Scientist: The target is a VOC domain-containing protein from Gammaproteobacteria, possibly just one domain of it, and the site is a surface of strands and adjoining loops. The binder is a 76-residue minibinder with three helices.

The target sequence is: MNTHAISWFAIPVLDLERARRFYNTLFDITMDDLETSAGTCAVFPQVKTGIAGSLNPFMDIKPSTDSGVTIWLNAGKDLSVALGRVETAGGKILQSKEQIGKFGYIAMIIDTEGNRIGLHSLQ

The starting binder is: SDQSEAEDQASFPMILQAAERIATVALMPGSEEALRELRRLFHQMIAAADRDDFESVKEVASRLEREFREFMRAQQ

Co-folded model of the target and the binder:
Amino acid sequence: MNTHAISWFAIPVLDLERARRFYNTLFDITMDDLETSAGTCAVFPQVKTGIAGSLNPFMDIKPSTDSGVTIWLNAGKDLSVALGRVETAGGKILQSKEQIGKFGYIAMIIDTEGNRIGLHSLQ
Amino acid sequence: SDQSEAEDQASFPMILQAAERIATVALMPGSEEALRELRRLFHQMIAAADRDDFESVKEVASRLEREFREFMRAQQ
């Protein structure tokens, strides 16, 4: 029985260390290296039953603000914390925090690599 | 209720899709008037979902999609 629609996500990046610093800062985390046959990627910390993903610097898929898929990242309890760090970490805010009724809160940002990223929290 | 839960399951992705439409338009020049209208409709969708009025959520979502498509067509 499946409880989630995805098993893993990958965010294409141009500069792995720049992107790592951005997401480490945004979420107050430490992304670890994962060595693969294509090279090194950086991996989001995986909580026990949660979903994780990677930053992939392999250049075969390019960051984009207007094509591809939108990933809605779990920004923790209150996305204001991450959102308040976006600009000092080198990103851009497209849409500030907004309540979406009973579904919580969202924001839209651009990361240091040019990806359009959604953020969601319940508070 | 089962119907209310199903409607909530449909309203959430519609709201996120509307947010994506707004983000796309916000990146484009000459978008000020379109953004005002899209955000007005977006807030109407949210208000409708908050009062469990799924028919209004669907109706406003359709209007938002039409406004988005009209703006995008004019940019081509």

Colleague: The structures here are generated by a model, and every effect on binding is computed from them rather than measured. The starting design has no reliable placement on the target. It is our incumbent until a variant beats it, and each variant is built on the incumbent of the moment.

Scientist: Would F12Y/I46R/D50N be considered affinity-maturing?

Colleague: No, it erodes predicted affinity. It adds a hydroxyl in the binder's first helix, while in the second it swaps a hydrophobic side chain for a charged one and neutralizes an acid. Neither design docks convincingly, so contacts cannot explain the decline.

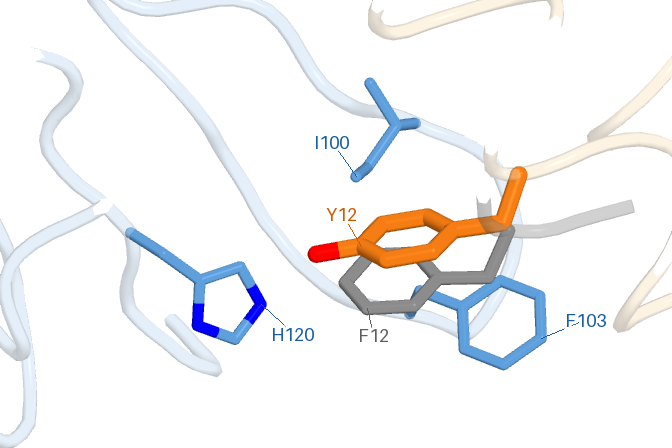
F12Y with target Ile100, Phe103 and His120; in close-ups the old side chain is gray, the new one orange and target residues blue. Only one of the repeated predictions is pictured each time, with dashes for its possible hydrogen bonds; the text counts only contacts that most of the models share.

Scientist: Does L16N/I46S make a better or a worse binder?

Colleague: A worse one, as modelled. Hydrophobic side chains in the first and second helices become smaller and polar. That may remove useful packing surface, but the placement is still too uncertain to tell.

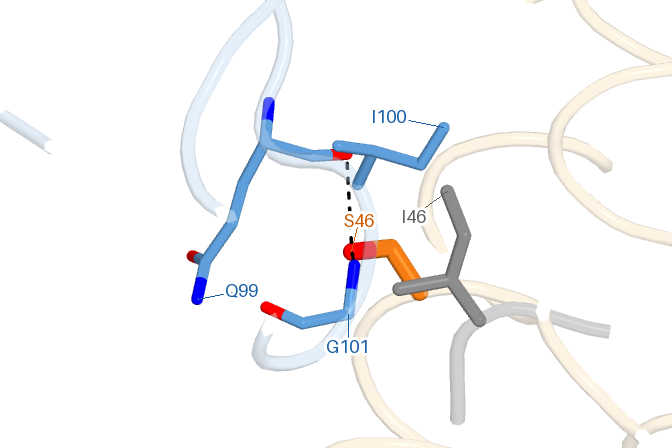
I46S with target Gln99, Ile100 and Gly101.

Scientist: How would you describe the impact of A26K/E33P on binding?

Colleague: Positive, by prediction, and this becomes the incumbent. The binder now settles into a definite position. Its Lys26, in the first helix, rests against target Leu94 and hydrogen-bonds to that residue's backbone, a job suited to lysine's long chain and amino tip. Binder Pro33, in the second helix, makes no lasting contact, though it could affect the fold, so the credit cannot be divided.

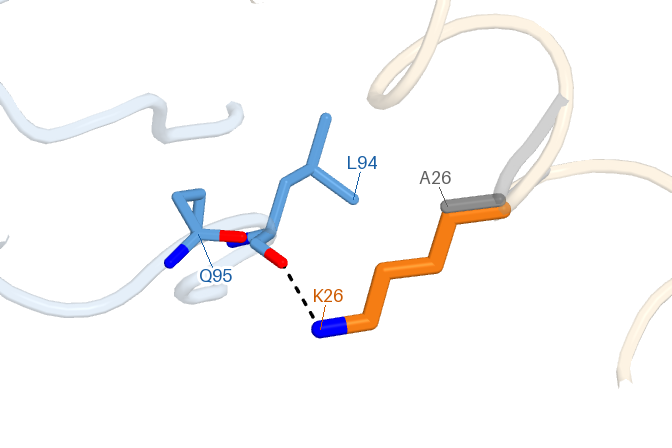
A26K with target Leu94 and Gln95.

Scientist: Would F12Y/A23L/I46Y compromise the hold on the target?

Colleague: Yes, the predicted hold is far weaker, and the binder no longer docks reliably. In the incumbent, binder Phe12 nestles against target Ile100, Phe103 and His120, binder Ala23 against target Met108 and Arg116, and binder Ile46 against target Ile100. All three mutations add bulk, so crowding is a plausible cause.

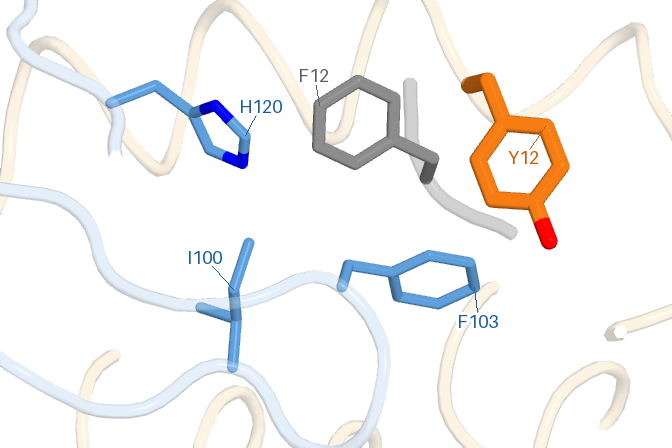
F12Y, laid onto the incumbent's pose, with target Ile100, Phe103 and His120.

Scientist: Is D8N/F12H/A23S tolerated without loss of affinity?

Colleague: No, computed affinity falls sharply and the placement becomes uncertain. Binder Asp8 forms a salt bridge with target Lys102, which neutral asparagine cannot do. Histidine is smaller and more polar than binder Phe12, probably a poorer match for target Ile100 and Phe103. Serine adds a hydroxyl near target Met108 and Arg116, but its own effect cannot be separated.

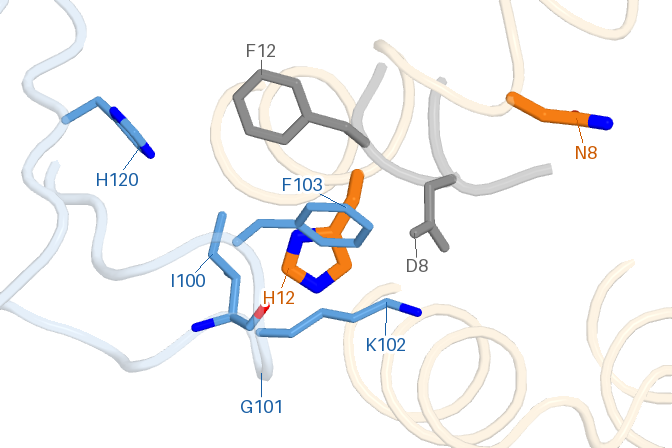
F12H and D8N, laid onto the incumbent's pose, with target Ile100, Lys102, Phe103 and His120.

Scientist: Does K26E/L27P mature affinity?

Colleague: No, it is expected to erode it, and no dependable docking remains. Binder Lys26 and Leu27 both lean on target Leu94 in the incumbent. Glutamate cannot donate a side-chain hydrogen bond as lysine can, and proline may distort the end of the first helix.

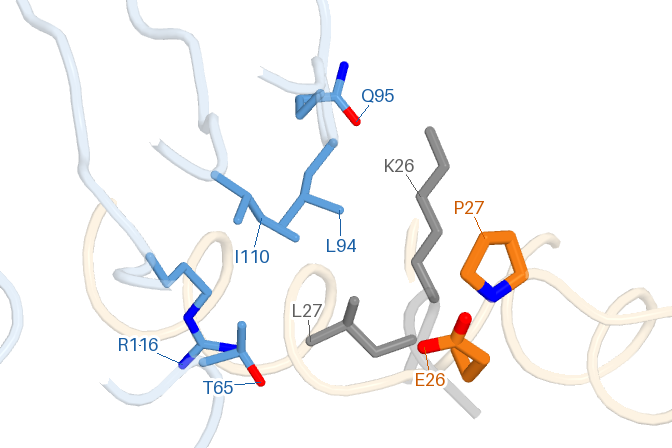
K26E and L27P, laid onto the incumbent's pose, with target Thr65, Leu94 and Gln95.

Scientist: Is the binder better or worse with P13G/A23S/A34V?

Colleague: Far better in the predictions, and all three mutations are carried forward. Binder Ser23 keeps alanine's contact with target Met108 and now hydrogen-bonds to target Arg116. Binder Glu20 gains a salt bridge and a backbone hydrogen bond with that arginine while giving up its packing against target Thr70, and binder Ala19 reaches target Trp72. Binder positions 13 and 34 have no steady contacts before or after. Removing a proline may let the first helix sit better, but no mutation is isolated.

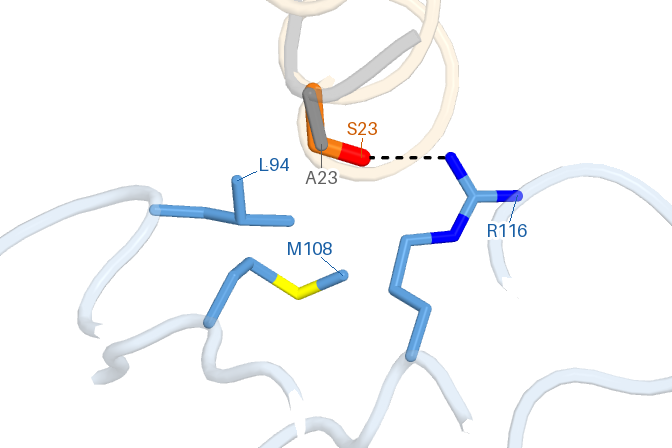
A23S with target Leu94, Met108 and Arg116.

Scientist: What is the impact of F12L/L27M/D50E?

Colleague: Negative, going by the model. Binder Leu12 touches target Phe103 but misses Ile100 and His120, which the aromatic ring reaches. Binder Met27 still meets target Thr65 and Leu94, and binder Glu50 retains the contacts with target Gly101 and Lys102. The missing ring looks the likeliest cost, and new contacts with target Ile106 and Gln95 do not rescue the variant.

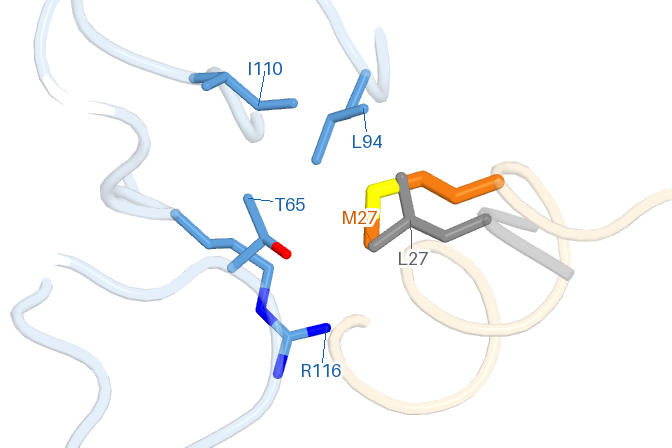
L27M with target Thr65, Leu94, Ile110 and Arg116.

Scientist: Would E55R/R63K/Q75R loosen the binder's hold?

Colleague: Unlikely; the predicted hold is about the same, so the incumbent stays. All three positions lie in the binder's third helix, and neither the old nor the new side chains engage the target steadily.

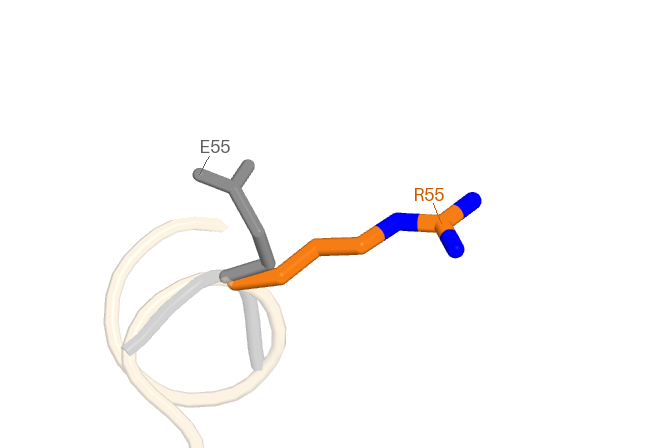
E55R, with no target residue close enough to be drawn.

Scientist: Can the binder take L27F/D50Q without losing affinity?

Colleague: No, modelled affinity drops. Binder Phe27 keeps leucine's contact with target Leu94 but loses Thr65, perhaps because a flat ring fits less well there. Binder Gln50 preserves the contacts with target Gly101 and Lys102, yet its neighbor Ala49 loses a backbone hydrogen bond to that lysine. Either change could be responsible.

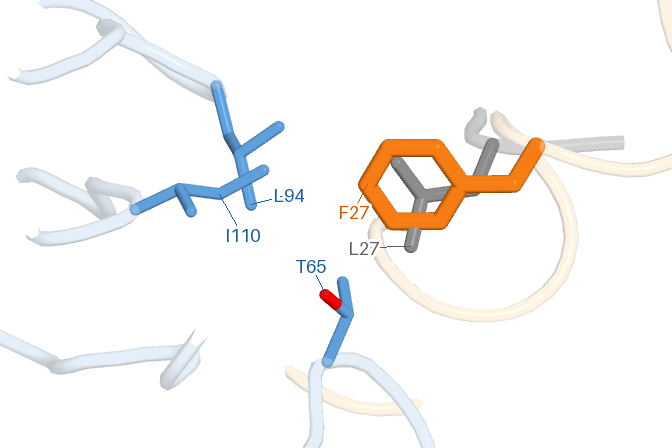
L27F with target Thr65, Leu94 and Ile110.

Scientist: Would you call G13A/E20D affinity-maturing?

Colleague: No, predicted affinity erodes. Binder Asp20, one carbon shorter than glutamate, still hydrogen-bonds to target Thr70 but loses both links to target Arg116. Binder Ser23 also trades its hydrogen bond to that arginine for one to target Gln95. The disturbed network may be the cost, although binder Ala13, which like glycine has no steady contact, could act indirectly.

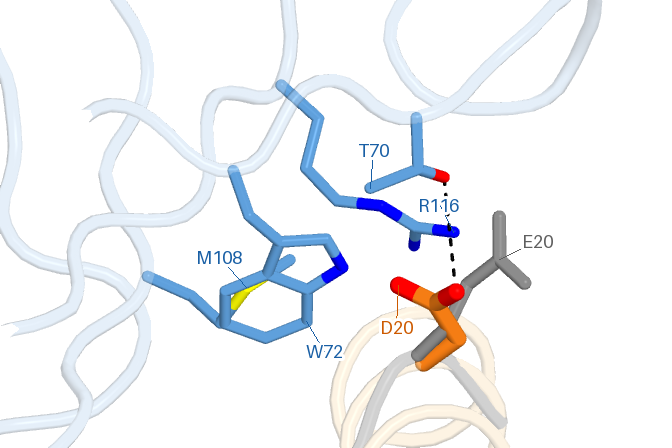
E20D with target Thr70, Trp72, Met108 and Arg116.

Scientist: Does K26S/A49D give a better or a worse binder?

Colleague: Worse, by computation. Binder Ser26 only grazes target Leu94, without lysine's hydrogen bond. In the second helix, binder Asp49 stays against target Phe103 and forms a salt bridge with target Lys102, but binder Asp50 loses its grip on target Gly101 and Lys102. Those losses apparently outweigh the new bridge and added packing against target Ile106 and Glu98.

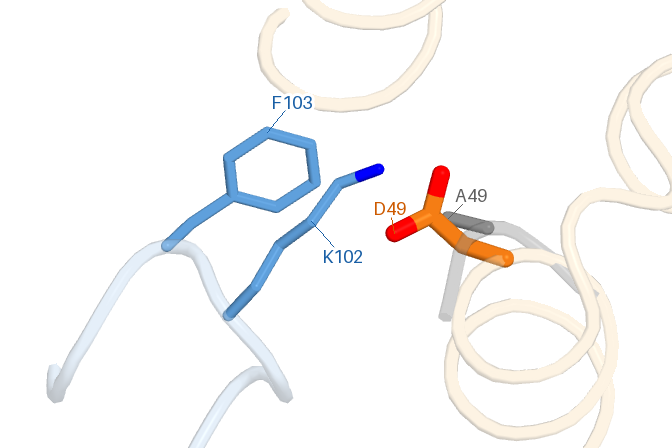
A49D with target Lys102 and Phe103.

Scientist: How does D2P/E20S affect binding?

Colleague: Negligibly, the prediction says, and the incumbent stands. Binder position 2 has no lasting contact either way. Binder Ser20 merely brushes target Thr70, Trp72 and Arg116, and binder Leu27 slips off target Thr65. The salt bridge from binder Glu20 thus seems dispensable, so its loss alone probably does not explain G13A/E20D.

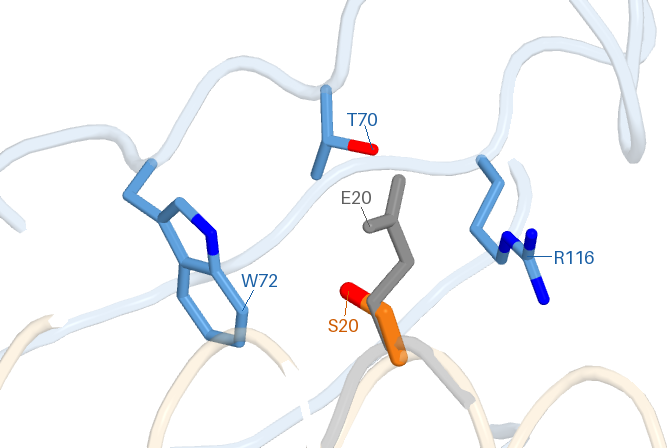
E20S with target Thr70, Trp72 and Arg116.

Scientist: Is S11V/L16Q/L27G likely to compromise the hold?

Colleague: Yes, severely, as modelled. Binder Val11 still touches target Phe103, and binder Gln16 still touches target Trp72, though with a polar group in place of leucine's hydrocarbon. Binder Gly27 has no side chain to offer target Thr65 and Leu94. Polar links to target Thr70, Arg116 and Lys102 also go, despite a new one to Trp72, which suggests that poorer packing unsettles the wider interface.

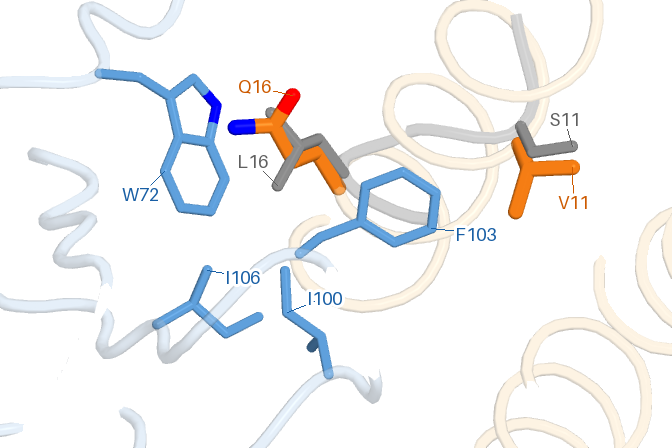
S11V and L16Q with target Trp72, Ile100, Phe103 and Ile106.

Scientist: Is T24V/L27P/D52E tolerated?

Colleague: No, predicted affinity is lost. Binder Val24 replaces threonine's hydrogen bond to target Arg116 with packing against target Asp66 and Arg116. Binder Pro27 loses leucine's contacts, and binder Glu52, in a loop, fails to keep aspartate's salt bridge with target Lys102. Binder Glu20, Ser23 and Lys26 each lose a hydrogen bond too, consistent with proline disturbing the first helix.

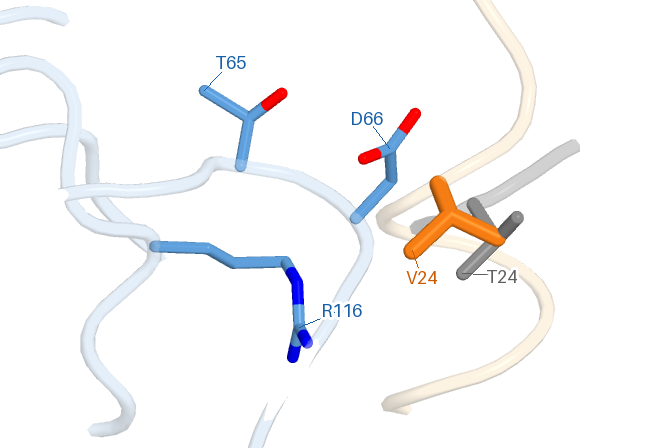
T24V with target Thr65, Asp66 and Arg116.

Scientist: Would E20S/R21N/T24I count as affinity-maturing?

Colleague: Yes, it matures predicted affinity and becomes the incumbent. Binder Ile24 gives up threonine's hydrogen bond to lie against target Asp66 and Arg116, whose side chains offer carbon surface as well as charge. Binder Ser20 lacks the salt bridge but here hydrogen-bonds to target Thr70 and Arg116, and binder Lys26 adds a bond to target Gln95. Binder position 21 stays out of steady contact. Since E20S appears in a neutral variant and similar packing by valine in a losing one, the benefit may depend on the combination.

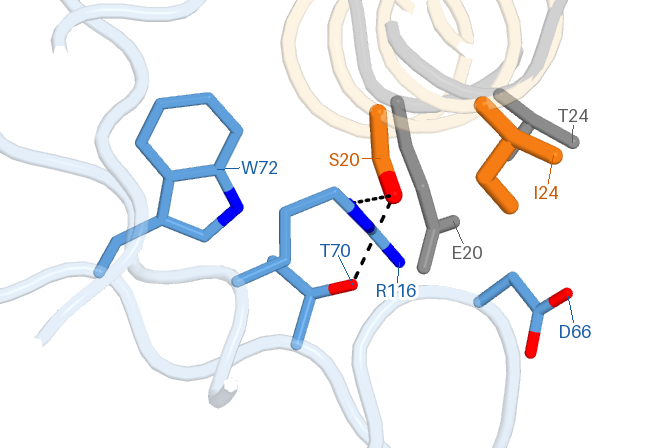
E20S and T24I with target Asp66, Thr70, Trp72 and Arg116.

Scientist: Does F42R/D52R leave the binder better or worse?

Colleague: Far worse, by prediction. In the second helix, binder Arg42 abandons phenylalanine's contact with target Ile100 for a salt bridge with target Glu98, while binder Arg39 loses its own bridge to that glutamate. Binder Arg52 puts a positive charge beside target Lys102, probably turning attraction into repulsion.

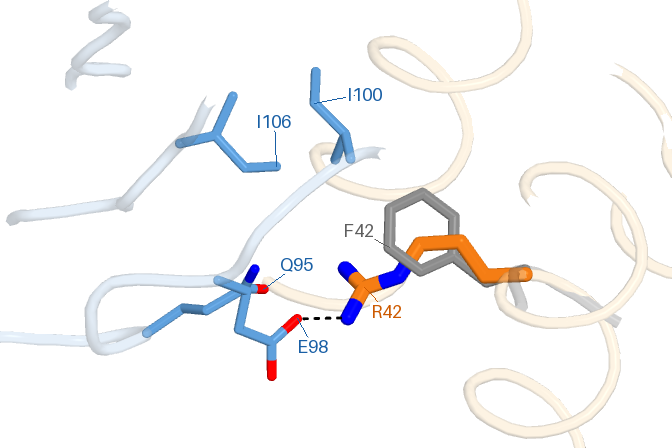
F42R with target Gln95, Glu98, Ile100 and Ile106.

Scientist: How would you describe the impact of D8Y/D50H?

Colleague: Strongly negative, as computed. Binder Tyr8 lies against target Lys102 and Phe103 but cannot replace the salt bridge. Binder His50 hardly reaches that lysine, losing the bond to its backbone and the contact with target Gly101, and binder Ala49 lets go as well. Removing two acids together seems to loosen the grip on this part of the target.

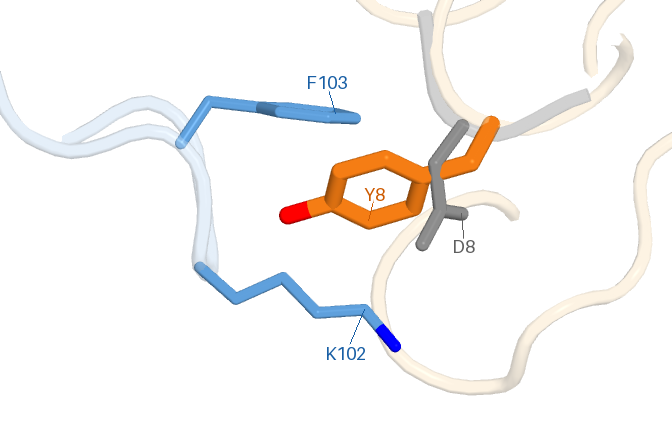
D8Y with target Lys102 and Phe103.

Scientist: Which design is best overall?

Colleague: The one carrying P13G/E20S/R21N/A23S/T24I/A26K/E33P/A34V. It is predicted to bind far better than the start, with a confidently modelled interface.

Its sequence is: SDQSEAEDQASFGMILQAASNISIVKLMPGSEPVLRELRRLFHQMIAAADRDDFESVKEVASRLEREFREFMRAQQ

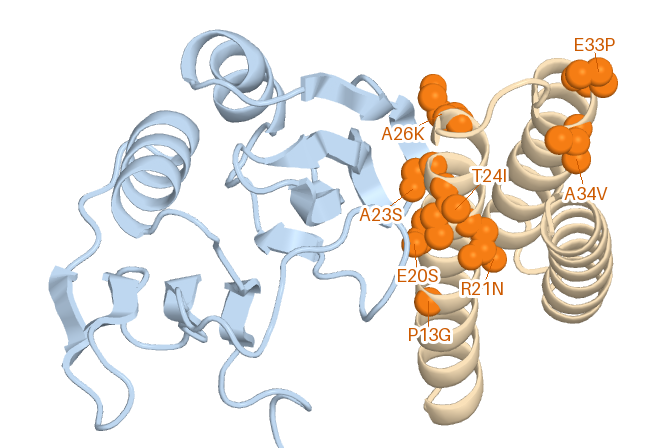
The final complex, with the target pale blue, the binder pale orange and side chains that differ from the start as orange spheres.

Scientist: What does this target want from a binder?

Colleague: The predictions favor hydrophobic packing from the first two helices, bordered by polar contacts, though grouped mutations make each preference an inference. Binder Phe12, Ile15, Phe42 and Ile46 cover the patch around target Ile100 and Phe103, and every variant replacing Phe12 fares worse. Binder Leu16 and Ala19 meet target Trp72, while a long Lys26 and an aliphatic Leu27 on the binder hold target Leu94.

Around target Arg116, the favored binder set is small hydroxyl side chains at 20 and 23 with isoleucine at 24. Target Lys102 is best served by binder aspartates at 8, 50 and 52 with alanine at 49, and target Glu98 pairs with binder Arg39 and His43.

The predictions argue against proline at binder position 13 or 27, against adding bulk or polarity to the hydrophobic patch, and against stripping the acids from around target Lys102 or placing a positive charge beside it.